# Design review: a nanobody against a Veg family protein

The target is a Veg family protein from Clostridia.

Target sequence: MSEQVTLIKIKQDIEDCLGRKVLLKTNKGKRKVKVNEGVIQFAYPSVFTVKIINGLDLERTVSYSYSDILTETVELTVCGNPNYIL

Starting nanobody, numbered sequentially: DVQLVESGGGLVHPGGSLRLSCAASGRTSSIYEMGWFRQAPGKDREFVAAINWKRGTTYYADSVQGRFTISRDNDKNSVYLQMNSLKPEDTAVYYCAAAEGPPRILSVGGFEYWGRGTQVTVSS

Predicted structure:
Amino acid sequence: MSEQVTLIKIKQDIEDCLGRKVLLKTNKGKRKVKVNEGVIQFAYPSVFTVKIINGLDLERTVSYSYSDILTETVELTVCGNPNYIL
Amino acid sequence: DVQLVESGGGLVHPGGSLRLSCAASGRTSSIYEMGWFRQAPGKDREFVAAINWKRGTTYYADSVQGRFTISRDNDKNSVYLQMNSLKPEDTAVYYCAAAEGPPRILSVGGFEYWGRGTQVTVSS
Repeated sequence: MSEQVTLIKIKQDIEDCLGRKVLLKTNKGKRKVKVNEGVIQFAYPSVFTVKIINGLDLERTVSYSYSDILTETVELTVCGNPNYIL
Repeated sequence: DVQLVESGGGLVHPGGSLRLSCAASGRTSSIYEMGWFRQAPGKDREFVAAINWKRGTTYYADSVQGRFTISRDNDKNSVYLQMNSLKPEDTAVYYCAAAEGPPRILSVGGFEYWGRGTQVTVSS
């Protein structure tokens, strides 16, 4: 598949998972991986947002491009189903 | 929960055509995406084509782009693979697969349900 078609699929898959709880894995270099829980909140033309939920009652929203999924800079796993890695 | 039954395989000469069918039954309302994979002897199972169930968006491996066409019939809970301009390298067992959510980059591991497979042989 072309890179363009893959980005379209990623965007469509994110749109179909709005409101779903996810594990968000981010690569911070030096093999350091951060894992957070969150909810896919909104999908915009170029970016999508995830509302991060942590146990400190602090809620924050982060945004990523669809390219960040393509390059595996960020990985989303739909909670309760490990086969669904966006 | 979902059962998949392939049909339509067979022996054809190079340049020929075949149409594969896959009928889904059981809890078919949960299907997100259906597709076809193939496995030649001594090789890994590889992606061939997929279709998103609700959107109808189609995806193809580069090796089959322009020769194969995936389609669906939602009323019959079925997908089809029209295979044209067949080559000896298309010889494989073809598997129908279904996923209940978005599979990662159309990988084998992202599909939960599989048919038994149907043999396609392209030989002079």

All structures and binding changes described here were computed, not measured.

## Arg104 to Asp

The binder's Arg104, in CDR3, formed salt bridges with target Glu72 and Glu75 and packed against Ile85. When Asp was introduced, the predicted complex was far weaker, and the starting design remained the parent. No reliable pose emerged, probably because a carboxylate would repel the glutamates that arginine had attracted.

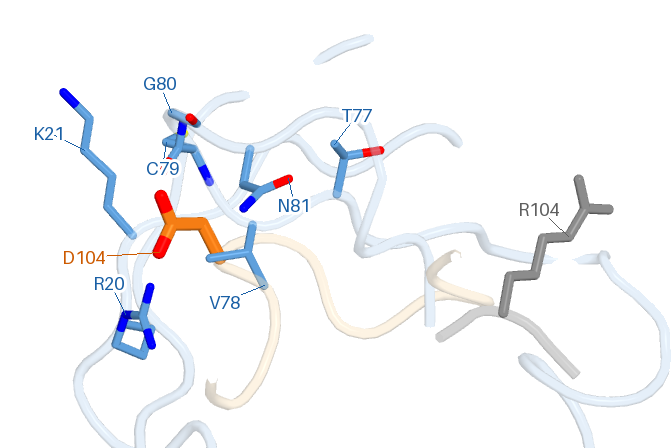
Arg104 to Asp overlaid on the parent's pose near target Arg20, Lys21 and Thr77 through Asn81, with the old side chain gray, the new one orange and target residues blue. Throughout, dashed lines are the polar contacts of just the one model drawn; the text counts only contacts that most of the models share.

## Arg55 to Lys and Glu112 to Asp

Arg55, in CDR2, lay against target Gln12 and paired with Glu15 and Asp16, while Glu112, in CDR3, packed and hydrogen-bonded with target Tyr84. This variant's predicted binding was much weaker than the parent's, and its placement was uncertain. Both mutations preserved charge, suggesting that reach or hydrogen-bond geometry mattered at one or both positions.

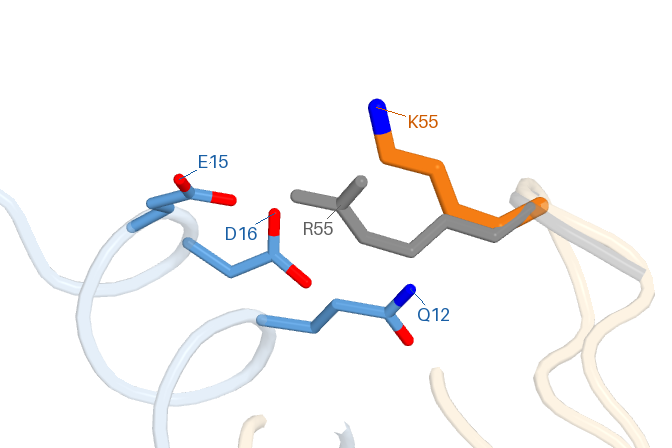
Arg55 to Lys overlaid on the parent's pose beside target Gln12, Glu15 and Asp16.

## Tyr59 to Trp and Ile105 to Leu

Tyr59, in CDR2, rested on target Met1, Val5 and Lys9 and hydrogen-bonded to Gln12. Ile105, in CDR3, only grazed target Thr6. One would expect this variant to bind more tightly, and it became the parent.

Trp59 traded the hydrogen bond for packing against Ile8 and Gln12, keeping the other contacts. Leu105 brushed target Thr6 and Leu70, and the binder's Arg104 added packing against Glu72. The larger ring plausibly covered more of the helix's nonpolar surface, although neither mutation was tested alone.

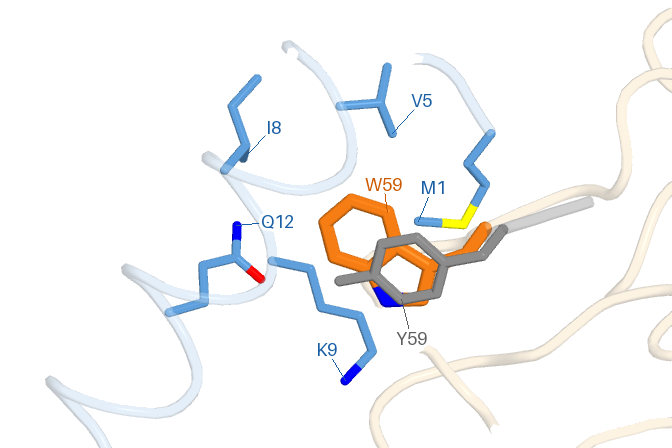
Tyr59 to Trp with target Met1, Val5, Ile8, Lys9 and Gln12.

## Gly101 to Ile

Gly101, in CDR3, made a backbone hydrogen bond to target Tyr84. With the parent as the baseline, Ile raised predicted affinity, and this variant became the new parent.

Ile101 packed against target Val78 in place of that bond, and the pose shifted. The binder's framework Phe47 reached Met1 and Leu105 settled against Glu72, while Trp59 left Gln12 and Pro102 left Tyr84 and Leu86. The benefit may have come from the new hydrophobic contact, the repositioning or both.

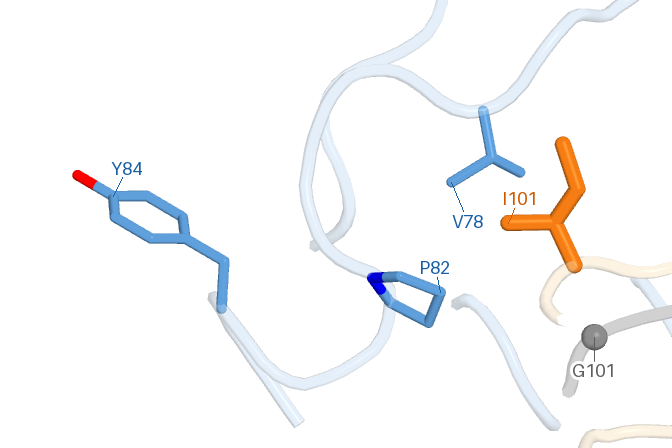
Gly101 to Ile with target Val78, Pro82 and Tyr84.

## Glu33 to Lys and Glu100 to Tyr

Glu33, in CDR1, formed a salt bridge with target Lys9, though it also sat near the like-charged Asp13. Glu100, in CDR3, had no consistent target contact. The predicted result against the parent was a large loss, with no dependable pose. Replacing the salt bridge with two facing positive charges was a likely cause, but Tyr100 could also have disturbed its loop.

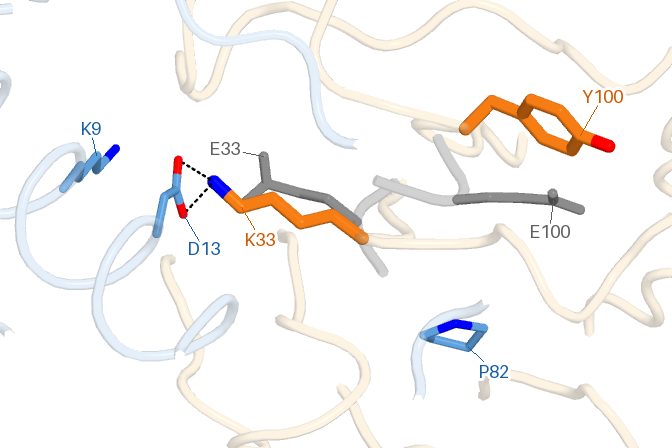
Glu33 to Lys and Glu100 to Tyr with target Lys9, Asp13 and Pro82.

## Ile101 to Pro

The parent's Ile101 packed against target Val78. The computed outcome of Pro was a steep loss of binding, and the complex could not be modelled reliably. Since both Gly and Ile had supported a pose, proline's restricted backbone and missing amide hydrogen may have distorted CDR3.

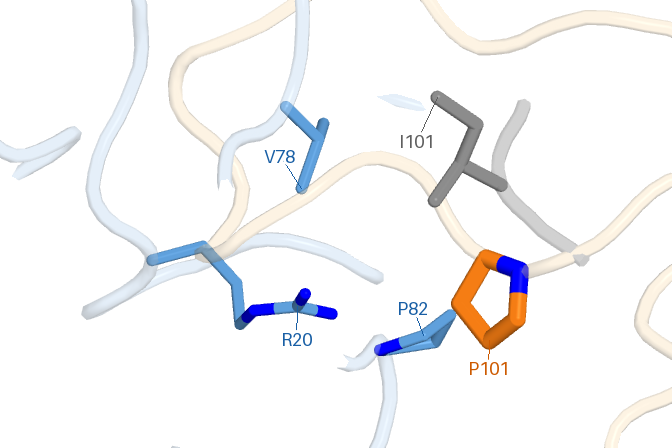
Ile101 to Pro overlaid on the parent's pose near target Arg20, Val78 and Pro82.

## Arg55 to Pro and Leu105 to Ile

In this parent, Arg55 lay against target Gln12 and paired with Asp16, while Leu105 packed against target Ile10, Leu70 and Glu72. With both mutations introduced, the predicted complex was much weaker and had no well-defined arrangement. Pro55, which removed the charge and constrained CDR2, was the likelier cause, since the starting design had accommodated Ile105.

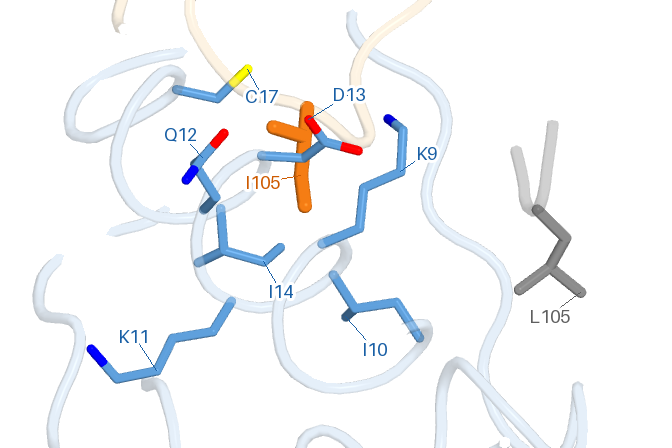
Leu105 to Ile overlaid on the parent's pose near target Lys9 through Ile14 and Cys17.

## Tyr32 to Arg and Thr57 to Ile

Tyr32, in CDR1, packed and hydrogen-bonded with target Asp13 and Asp16. Thr57, in CDR2, did the same with target Gln12. This variant's modelled binding fell far below the parent's, and its pose was unresolved. Arginine might have complemented the aspartates, but any such attraction apparently failed to offset losing the ring, the threonine hydroxyl or both.

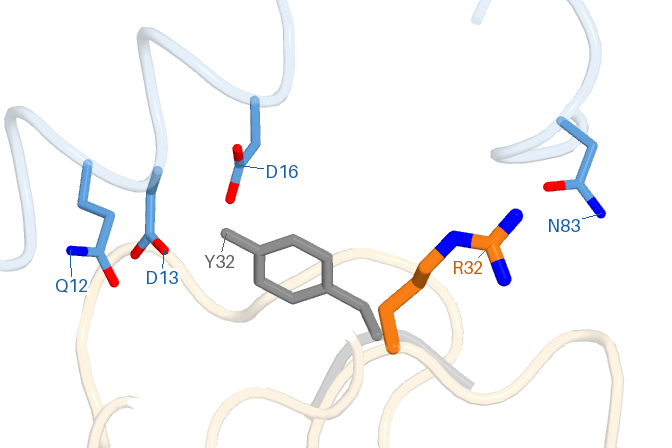
Tyr32 to Arg overlaid on the parent's pose near target Gln12, Asp13, Asp16 and Asn83.

## Ile101 to Phe and Leu105 to Trp

Ile101 contacted target Val78, and Leu105 sat against target Ile10, Leu70 and Glu72. One would expect this variant to bind far more weakly than the parent. It found no convincing pose, perhaps because one or both rings were too bulky for sites that had held aliphatic side chains.

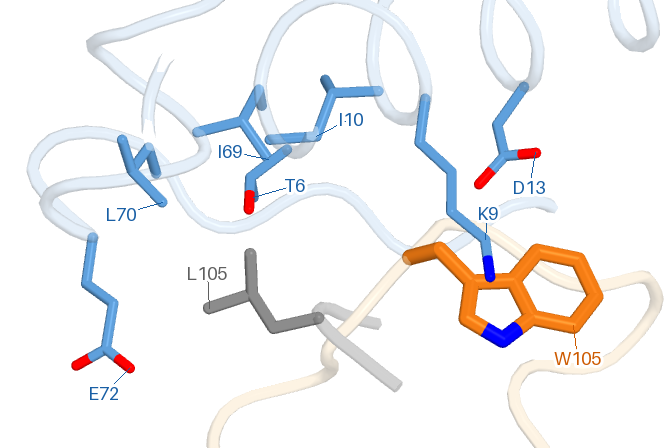
Leu105 to Trp near target Ile10, Ile69, Leu70 and Glu72.

## Tyr32 to Asn and Leu106 to Pro

Tyr32 engaged target Asp13 and Asp16, while Leu106, in CDR3, packed against target Met1 and Lys9. Relative to the parent, these mutations sharply lowered predicted affinity and left the pose in doubt. Asn could still hydrogen-bond but lacked tyrosine's reach and flat surface, and Pro may have bent CDR3. Their effects could not be separated.

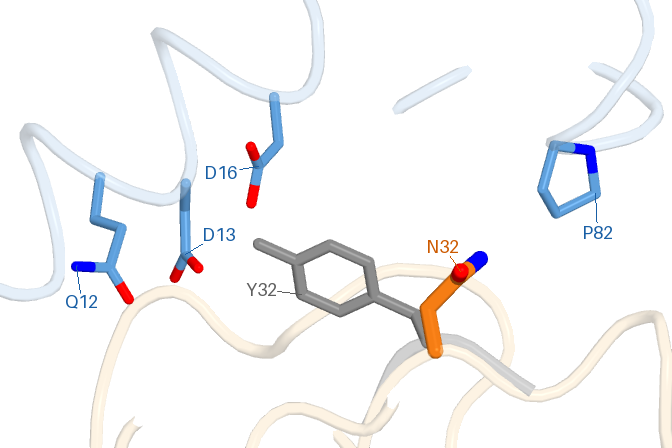
Tyr32 to Asn overlaid on the parent's pose near target Gln12, Asp13, Asp16 and Pro82.

## Tyr32 to Arg and Trp59 to Glu

Tyr32 held the same two aspartates, and Trp59 covered target Met1, Val5, Ile8 and Lys9. The predicted result against the parent was a heavy loss. The binder adopted a different pose, with Glu59 against target Lys30 and Arg32 making no lasting contact. Exchanging both aromatic residues for charged ones probably removed packing that anchored the original site.

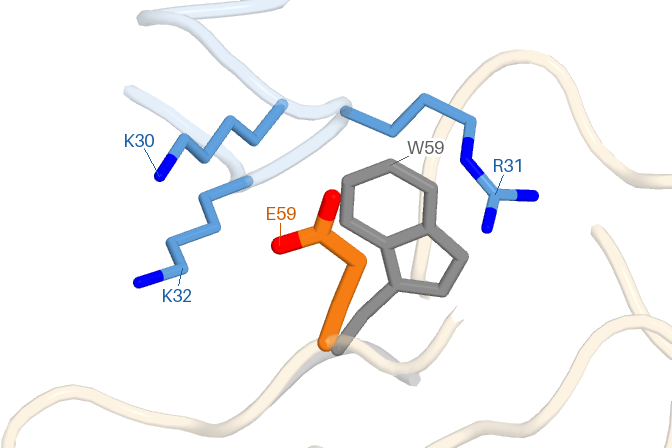
Trp59 to Glu near target Lys30, Arg31 and Lys32, with the parent overlaid on the variant's pose.

## Arg55 to Ser

Arg55 packed against target Gln12 and formed a salt bridge with Asp16. The computed outcome of Ser was a major loss of binding, with no trustworthy pose. This single mutation showed that the arginine mattered in its own right, presumably because a short, neutral side chain could replace neither interaction.

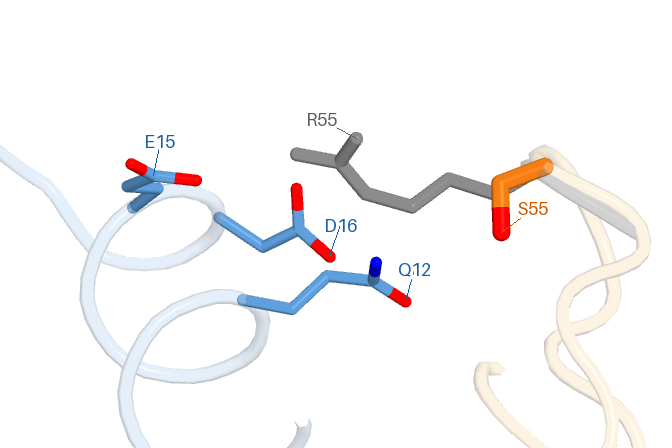
Arg55 to Ser overlaid on the parent's pose beside target Gln12, Glu15 and Asp16.

## Trp59 to Arg and Leu105 to Phe

Trp59 lay across target Met1, Val5, Ile8 and Lys9, and Leu105 touched target Ile10, Leu70 and Glu72. When Arg and Phe were introduced, the predicted complex was far weaker and its geometry uncertain. Arg59 would have brought positive charge to a largely nonpolar patch beside Lys9, and Phe105 may have crowded its site.

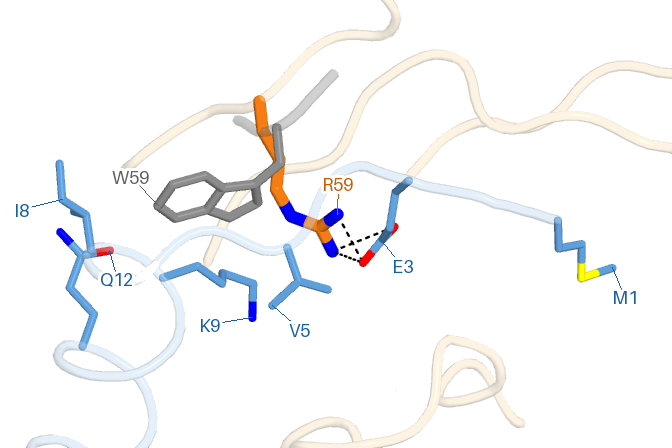
Trp59 to Arg near target Met1, Glu3, Val5, Ile8, Lys9 and Gln12.

## Arg55 to Leu and Leu106 to Gly

Arg55 contacted target Gln12 and Asp16, and Leu106 rested on target Met1 and Lys9. This variant's predicted binding was much poorer than the parent's, without a credible pose. Leu55 could not form the salt bridge and Gly106 had no side chain to pack, so either could have been responsible.

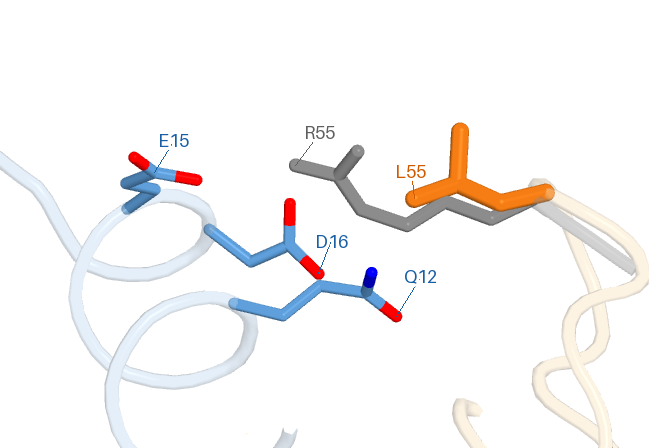
Arg55 to Leu overlaid on the parent's pose beside target Gln12, Glu15 and Asp16.

## Tyr32 to Pro

Tyr32 offered both packing and hydrogen bonds to target Asp13 and Asp16. One would expect the Pro variant to bind much more weakly than the parent. No pose was well supported, probably because the aromatic ring and hydroxyl were gone, though backbone strain may have contributed.

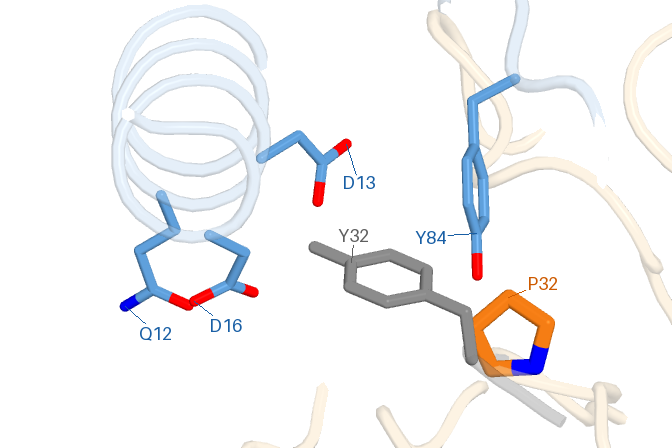
Tyr32 to Pro near target Gln12, Asp13, Asp16 and Tyr84.

## Tyr32 to Val

The parent's Tyr32 again spanned target Asp13 and Asp16. Against that baseline, Val greatly lowered predicted affinity and gave no reliable pose. Valine lacks proline's backbone ring, so the two results together pointed to loss of the tyrosine side chain as the main problem.

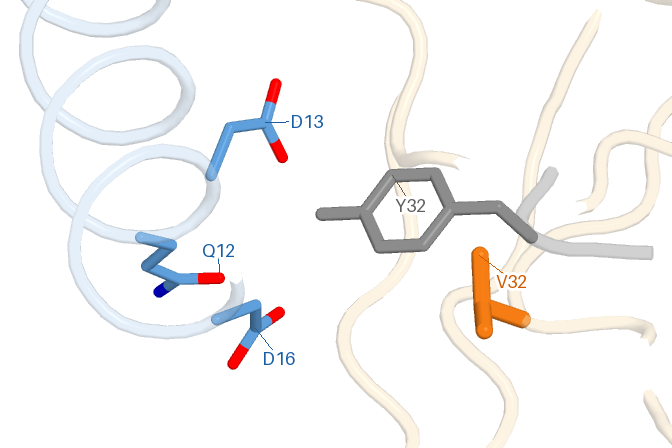
Tyr32 to Val beside target Gln12, Asp13 and Asp16.

## The final design

The best design carried Tyr59 to Trp, Gly101 to Ile and Ile105 to Leu. It was predicted to bind better than the starting nanobody, and its interface was modelled with confidence.

Final sequence: DVQLVESGGGLVHPGGSLRLSCAASGRTSSIYEMGWFRQAPGKDREFVAAINWKRGTTWYADSVQGRFTISRDNDKNSVYLQMNSLKPEDTAVYYCAAAEIPPRLLSVGGFEYWGRGTQVTVSS

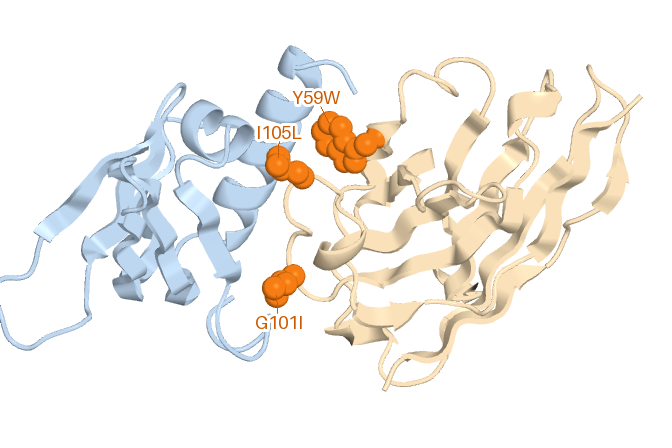
The final complex, with the target pale blue, the binder pale orange and the side chains at positions 59, 101 and 105 as orange spheres.

## What the target wants from a binder

The predictions favored specific polar partners along the target's N-terminal helix: Tyr32 for Asp13 and Asp16, and Arg55 for Asp16 and Gln12. Near the target's Glu75, they favored the positive charge of Arg104. Single mutations supported all three. The binder's Glu33, paired with Lys9, and Thr57, hydrogen-bonded to Gln12, also looked worth keeping, although they were changed only alongside other residues.

For packing, the predictions favored a large aromatic residue at binder position 59, over target Met1, Val5, Ile8 and Lys9. They favored medium-sized aliphatic residues in CDR3: Ile101 against Val78, Leu105 against Ile10 and Leu70, and Leu106 against Met1 and Lys9. Of these four, only Ile101 was tested in isolation.

The predictions disfavored replacing Tyr32 or Arg55, reversing the charge at 104 and placing proline at 101. On the weaker evidence of paired mutations, they also argued against lysine at 33, charge at 59, aromatic rings at 101 or 105, and glycine or proline at 106.